Client: What is the target, and where is its site?

Consultant: It is a bacterial restriction endonuclease, possibly a single domain of one. The site combines hydrophobic side chains and exposed backbone across helices, strands and loops, with charged residues nearby. Every structure and effect here comes from a prediction model, with no binding measurements behind it.

Client: The target sequence is: KDQKQNFYKEVDVIPDELTPPEIITEQAKLLENDLKIELLNLIKNNSPQFFEKLVVDLLVAMGYGGSHKDAAQAIGKTNDGGIDGIISEDRLGLDKIYIQAKRWDNTIGRPDIQQFKGALADQVAKKGVFITTSNFSREAIESAKKSGIVLIDGDKLTSLMIEFGLGVQIERSFHIYKIDQDRFDEDTF

The starting design, a three-helix minibinder, is: SEEEEEARRAFTLRIMGLLYDQQDGDIEEEDFNAAAREAFRSLGIETLEEKQAYLAEAAERMSGQ

Here is the predicted structure of the unmutated complex.
């Protein structure tokens, strides 16, 4: 990782000016970042029921559960306005995924992940997904590494929404063309 | 069908793997997105409209069971 990072830093040369494709890429990233901020604000300002539906839709989009009905039926509310639930990936209930989602403003810390691990073990679940509208501390992230736990913060949540088509629509489209070289190659005829 | 169920299971495993890889720093966000698009393509899903139709059908199946 440090070796790869050092290679990129050392070989990167900032040109005097950006090419048109580079400008388009940069501006598209700015538009997407603005969209993600707006999406996150909408999620935070909507009802807890809206957040519940969003989490279920996202889980379904990612294909969690052997039956998508299990995802919807297994998820319930918690005392703090969060969501937790269990999805079984097989008919015998041997492959379980424990899910927790919190619509929250505060950073999720290591204690929250440790509590999640305990709940996961209590449910005899081998995998876990923790979803939040906020972020995770470095300690929380390290605690989840190689534990069969996926952490989805607000930034990743909105990225997934865009990638899976949840809550977005196309505003405009355009194409960048290149030459069809075969059309101009005399050997092709 | 069993063929359709197998394809959905493969999709889920692919997405799960990509989530873990990105979390562990093995791939970047752009790599995740490109691979996710390829996973959708293997299901015959490419456009936003197709993704949204897929989601609507899955949600309907969950609520109708």

What does Y20F/L55M do to the binder?

Consultant: Computed binding goes down. Phe20 still rests on target Gly148, Ile149 and Val150, but lacks the hydroxyl that bonded to Gly148's backbone. Met55 touches more of the target than leucine does, without rescuing the pair. The start remains the baseline.

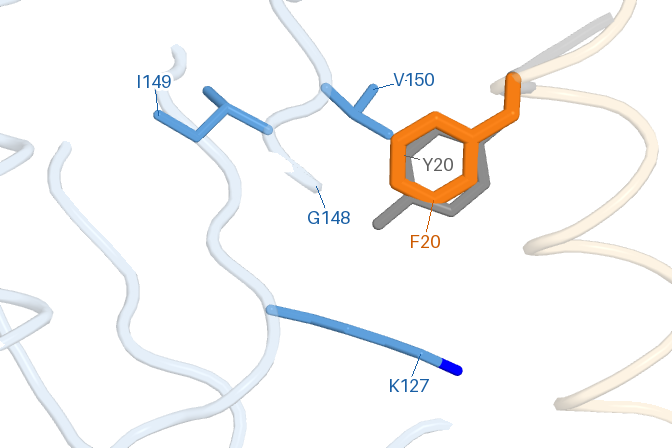
Y20F beside target Gly148, Ile149 and Val150, with the old side chain gray, the new one orange and target residues blue. Here and below, any dashes link polar atoms that lie close in one sampled model; the text goes by what most predictions agree on, which may be fewer bonds.

Client: How about D24P/F32D?

Consultant: It is far less likely to bind, by the model, and has no reliable pose. Binder Phe32 lies against target Lys156 and Leu160, where aspartate would replace a greasy ring with a charge. Asp24 only grazes the target, but proline could disrupt its helix.

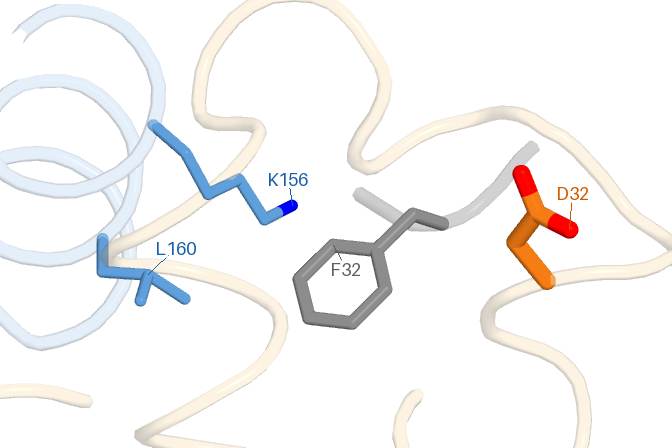
F32D overlaid on the earlier pose, near target Lys156 and Leu160.

Client: And N33D/Q52R?

Consultant: That ranks much lower, with its placement uncertain. Binder Gln52 hydrogen-bonds to the backbone of target Gly165 and Val168, a fit the longer arginine may not reproduce. Asp33 would also bring negative charge close to target Glu163.

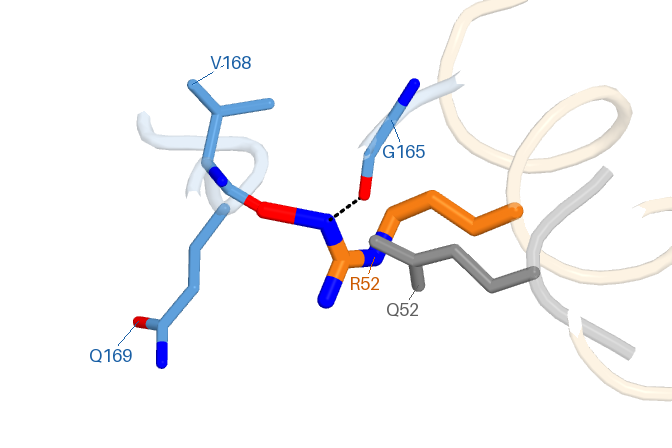
Q52R with target Gly165, Val168 and Gln169.

Client: What comes of F11W/E30D?

Consultant: Computed binding drops sharply. Trp11 gains a hydrogen bond to target Ala61's backbone but gives up phenylalanine's packing on target Met62 and Phe164. Asp30 keeps the salt bridge to target Lys29, so the lost packing is the likelier cause.

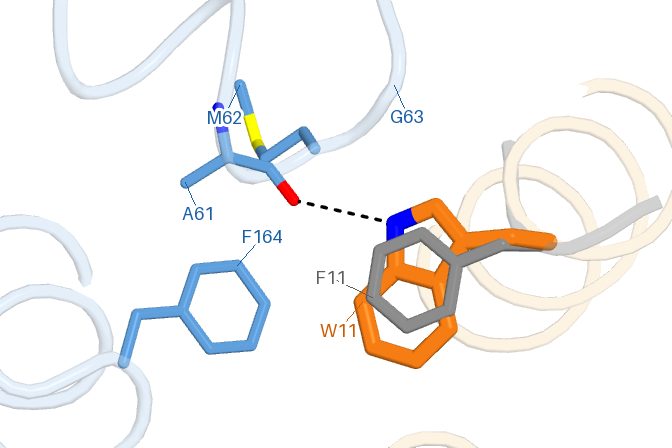
F11W among target Ala61, Met62, Gly63 and Phe164.

Client: What about A36G/E49V?

Consultant: Expect a much weaker binder. Gly36 loses alanine's contact with target Glu163, and binder Glu29 loses its salt bridge to target Lys156. Position 49 has no lasting contact either way. Both new residues are poorer helix formers, which may matter.

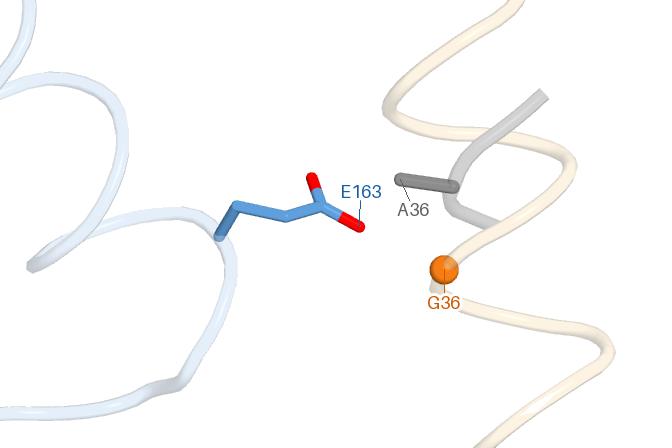
A36G next to target Glu163.

Client: How does T12A/L55Y fare?

Consultant: Computed binding goes up. Ala12 gives up threonine's hydrogen bond to target Gly63, but packs on Gly63 and Tyr64 and bonds to the latter through its backbone. Tyr55 adds target Val60 to leucine's contacts with Ala61 and Leu166. Binder Phe32 also reaches target Phe164. A closer fit seems plausible, and both substitutions enter the baseline.

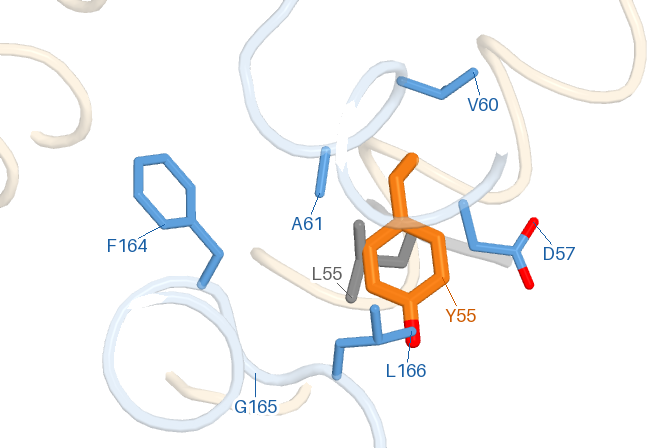
L55Y with target Asp57, Val60, Ala61 and Leu166.

Client: From there, what does F32E/G64E do?

Consultant: It is predicted to be very harmful, leaving no dependable pose. Binder Gly64 only brushes target Lys69, whereas Phe32 covers target Leu160 and Phe164. As with aspartate, an acid probably suits that nonpolar patch badly.

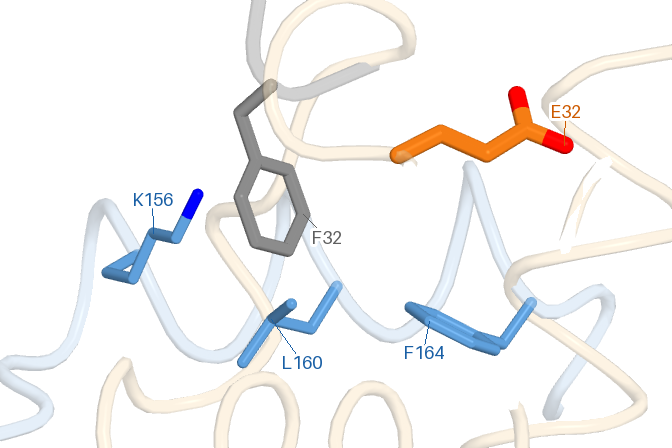
F32E superimposed on the earlier pose, by target Lys156, Leu160 and Phe164.

Client: And the step with M16Q/R37E?

Consultant: It ranks far lower, and the model cannot place it confidently. Glutamine makes binder Met16's contact with target Tyr64 more polar. Reversing Arg37's charge would turn a salt bridge with target Glu163 into repulsion. Either could be responsible.

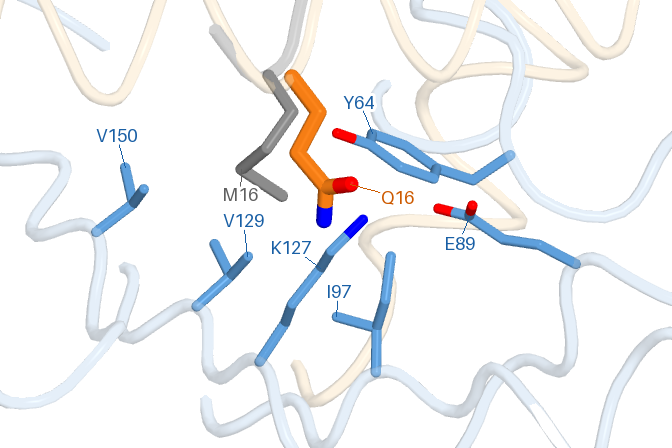
M16Q laid onto the earlier pose, near target Tyr64, Ile97 and Val150.

Client: What happens with Y55L/S63Q?

Consultant: Computed binding falls steeply. Leu55 loses target Val60, the pose shifts, and binder Ala12's backbone bond to target Tyr64 disappears. Binder position 63 makes no stable contact before or after, which points toward the missing tyrosine.

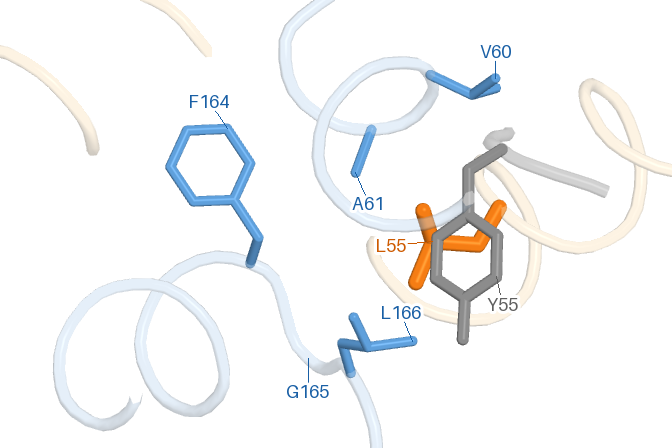
Y55L with target Val60, Ala61 and Leu166.

Client: How about I15W/Y20I?

Consultant: By the model, binding becomes much less likely, with no trustworthy pose. Binder Ile15 fits against target Met62 and Phe164, where tryptophan may be too bulky. Ile20 removes the ring lying on target Gly148 and Val150, along with its hydrogen bond.

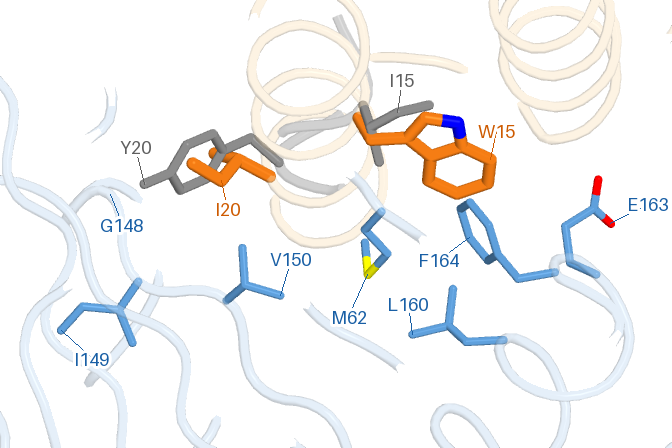
Y20I and I15W with target Met62, Gly148, Val150 and Phe164.

Client: And Y55L/G64S?

Consultant: This is expected to be a far weaker binder. Leu55 again keeps target Ala61 and Leu166 but misses Val60, while Ser64 loses only a glancing contact with target Lys69. The repeat suggests that tyrosine's reach matters.

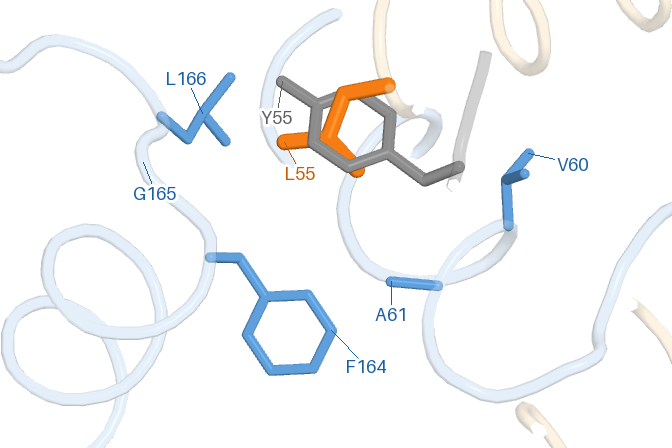
Y55L beside target Val60, Ala61 and Leu166.

Client: What does F11L/A12T give?

Consultant: A large drop in computed binding. Leu11 merely skims target Met62 and Gly63 and misses Phe164, which binder Phe32 also loses. Thr12 bonds to the backbone of target Gly63 and Tyr64 and reaches Ile87, but those gains apparently cannot offset the weakened hydrophobic cluster.

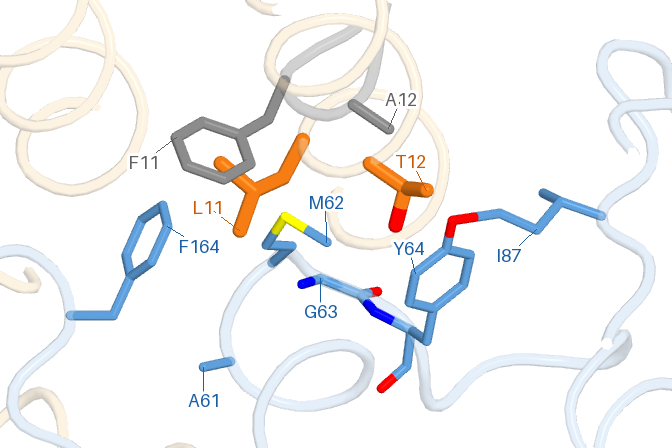
A12T and F11L with target Met62, Gly63, Tyr64, Ile87 and Phe164.

Client: What about Y20T/G64W?

Consultant: The pair is predicted to be strongly harmful, and its pose is unresolved. Threonine is probably too short to cover target Gly148 and Val150 as Tyr20 does. Trp64 also puts bulk in the binder's flexible tail, so the cause stays open.

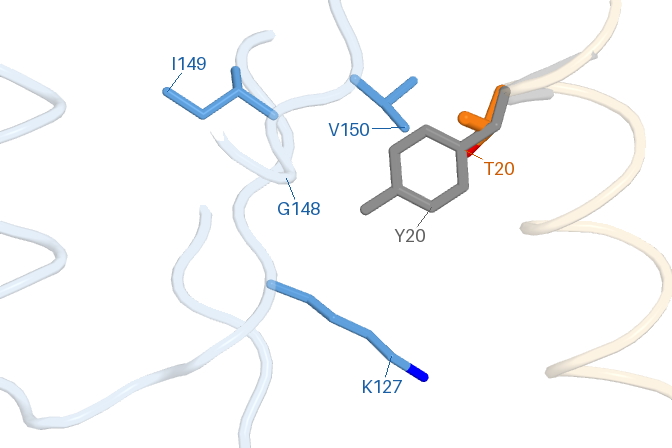
Y20T placed on the earlier pose, near target Gly148, Ile149 and Val150.

Client: And F32M/Y55L?

Consultant: It ranks far below the baseline, without a credible pose. Methionine is hydrophobic but may not match Phe32's flat face against target Leu160 and Phe164. Since Y55L accompanies other large losses, methionine's share is unclear.

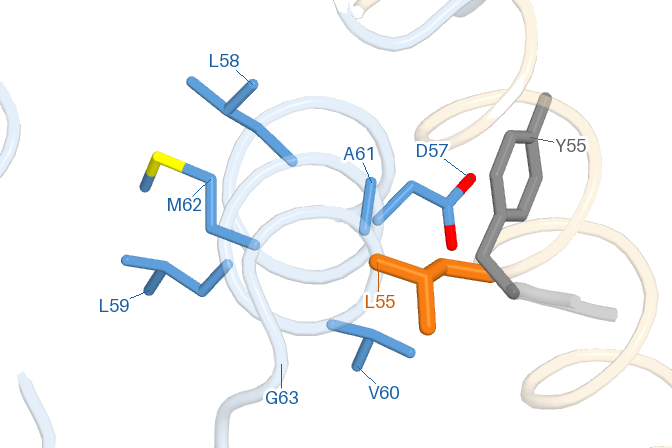
Y55L overlaid on the earlier pose, by target Asp57, Val60 and Ala61.

Client: How does Y20F/Y54F do?

Consultant: It is expected to be a stronger binder, and becomes the baseline. Phe20 loses the bond to target Gly148 but packs on Gly148, Ile149 and Val150. Phe54 settles onto target Gly63, which tyrosine hardly reached. Y20F ranks lower alongside L55M in the starting design, so its partner or background evidently matters. The hydroxyl looks dispensable here, though neither substitution earns sole credit.

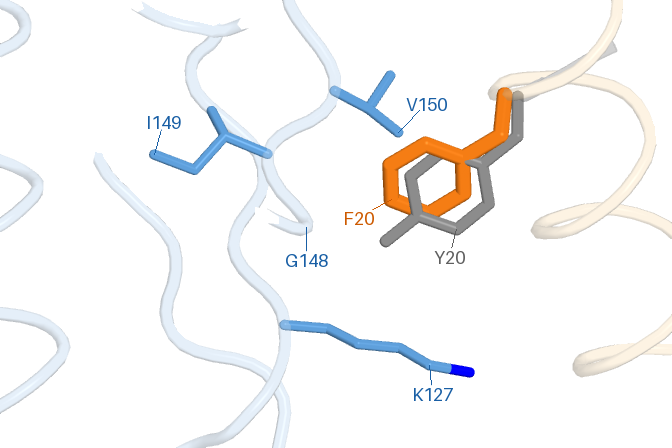
Y20F against target Gly148, Ile149 and Val150.

Client: What about N33D/K51N?

Consultant: Computed binding goes down a long way, and no firm pose emerges. Binder Lys51 forms both a salt bridge and a backbone hydrogen bond with target Glu163, and packs on Phe164. Asparagine is shorter and uncharged, while Asp33 would face that same glutamate.

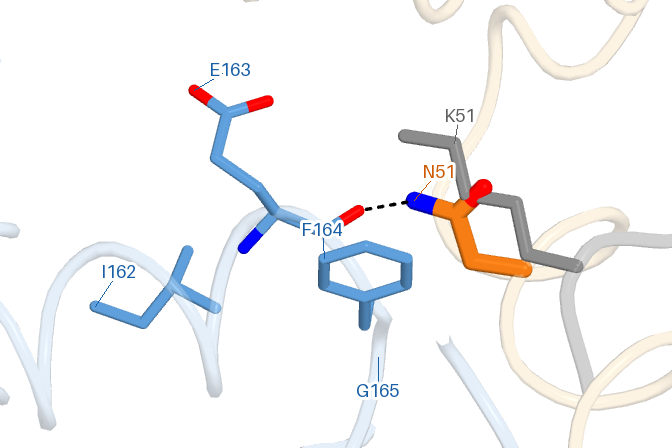
K51N with target Glu163, Phe164 and Gly165.

Client: Which design ranks highest overall?

Consultant: The one carrying T12A/Y20F/Y54F/L55Y. It ranks far above the start, with a confidently predicted interface.

Its sequence is: SEEEEEARRAFALRIMGLLFDQQDGDIEEEDFNAAAREAFRSLGIETLEEKQAFYAEAAERMSGQ

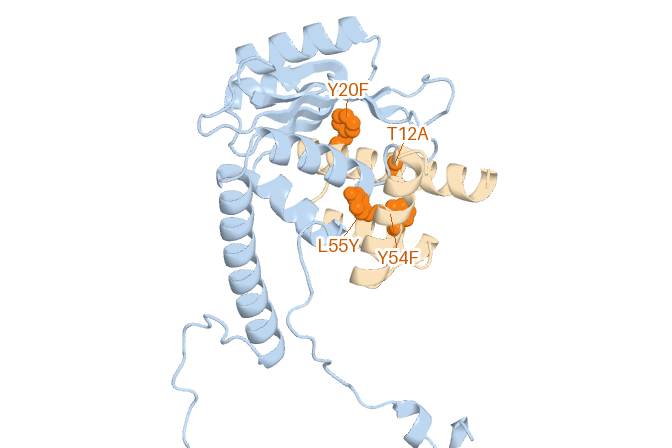
The final complex, target pale blue and binder pale orange, with side chains changed from the start as orange spheres.

Client: So what does this target want from a binder?

Consultant: The predictions favor a hydrophobic center, with binder Phe11, Ile15 and Phe32 covering target Met62, Leu160 and Phe164. Around it they favor an aromatic ring at binder position 20 over target Gly148 to Val150, and Tyr55 reaching target Val60. The best design also sets Ala12, Met16 and Phe54 against the target's Gly63 and Tyr64 loop. Its polar anchors are binder Arg37 and Lys51, paired with target Glu163, and Gln52, bonded to target backbone.

Because substitutions come in pairs, individual effects are inferred. Still, the predictions argue against acids at binder position 32 or near target Glu163, resizing Phe11 or Ile15, removing the ring at 20 or 55, and placing proline or glycine in the helices.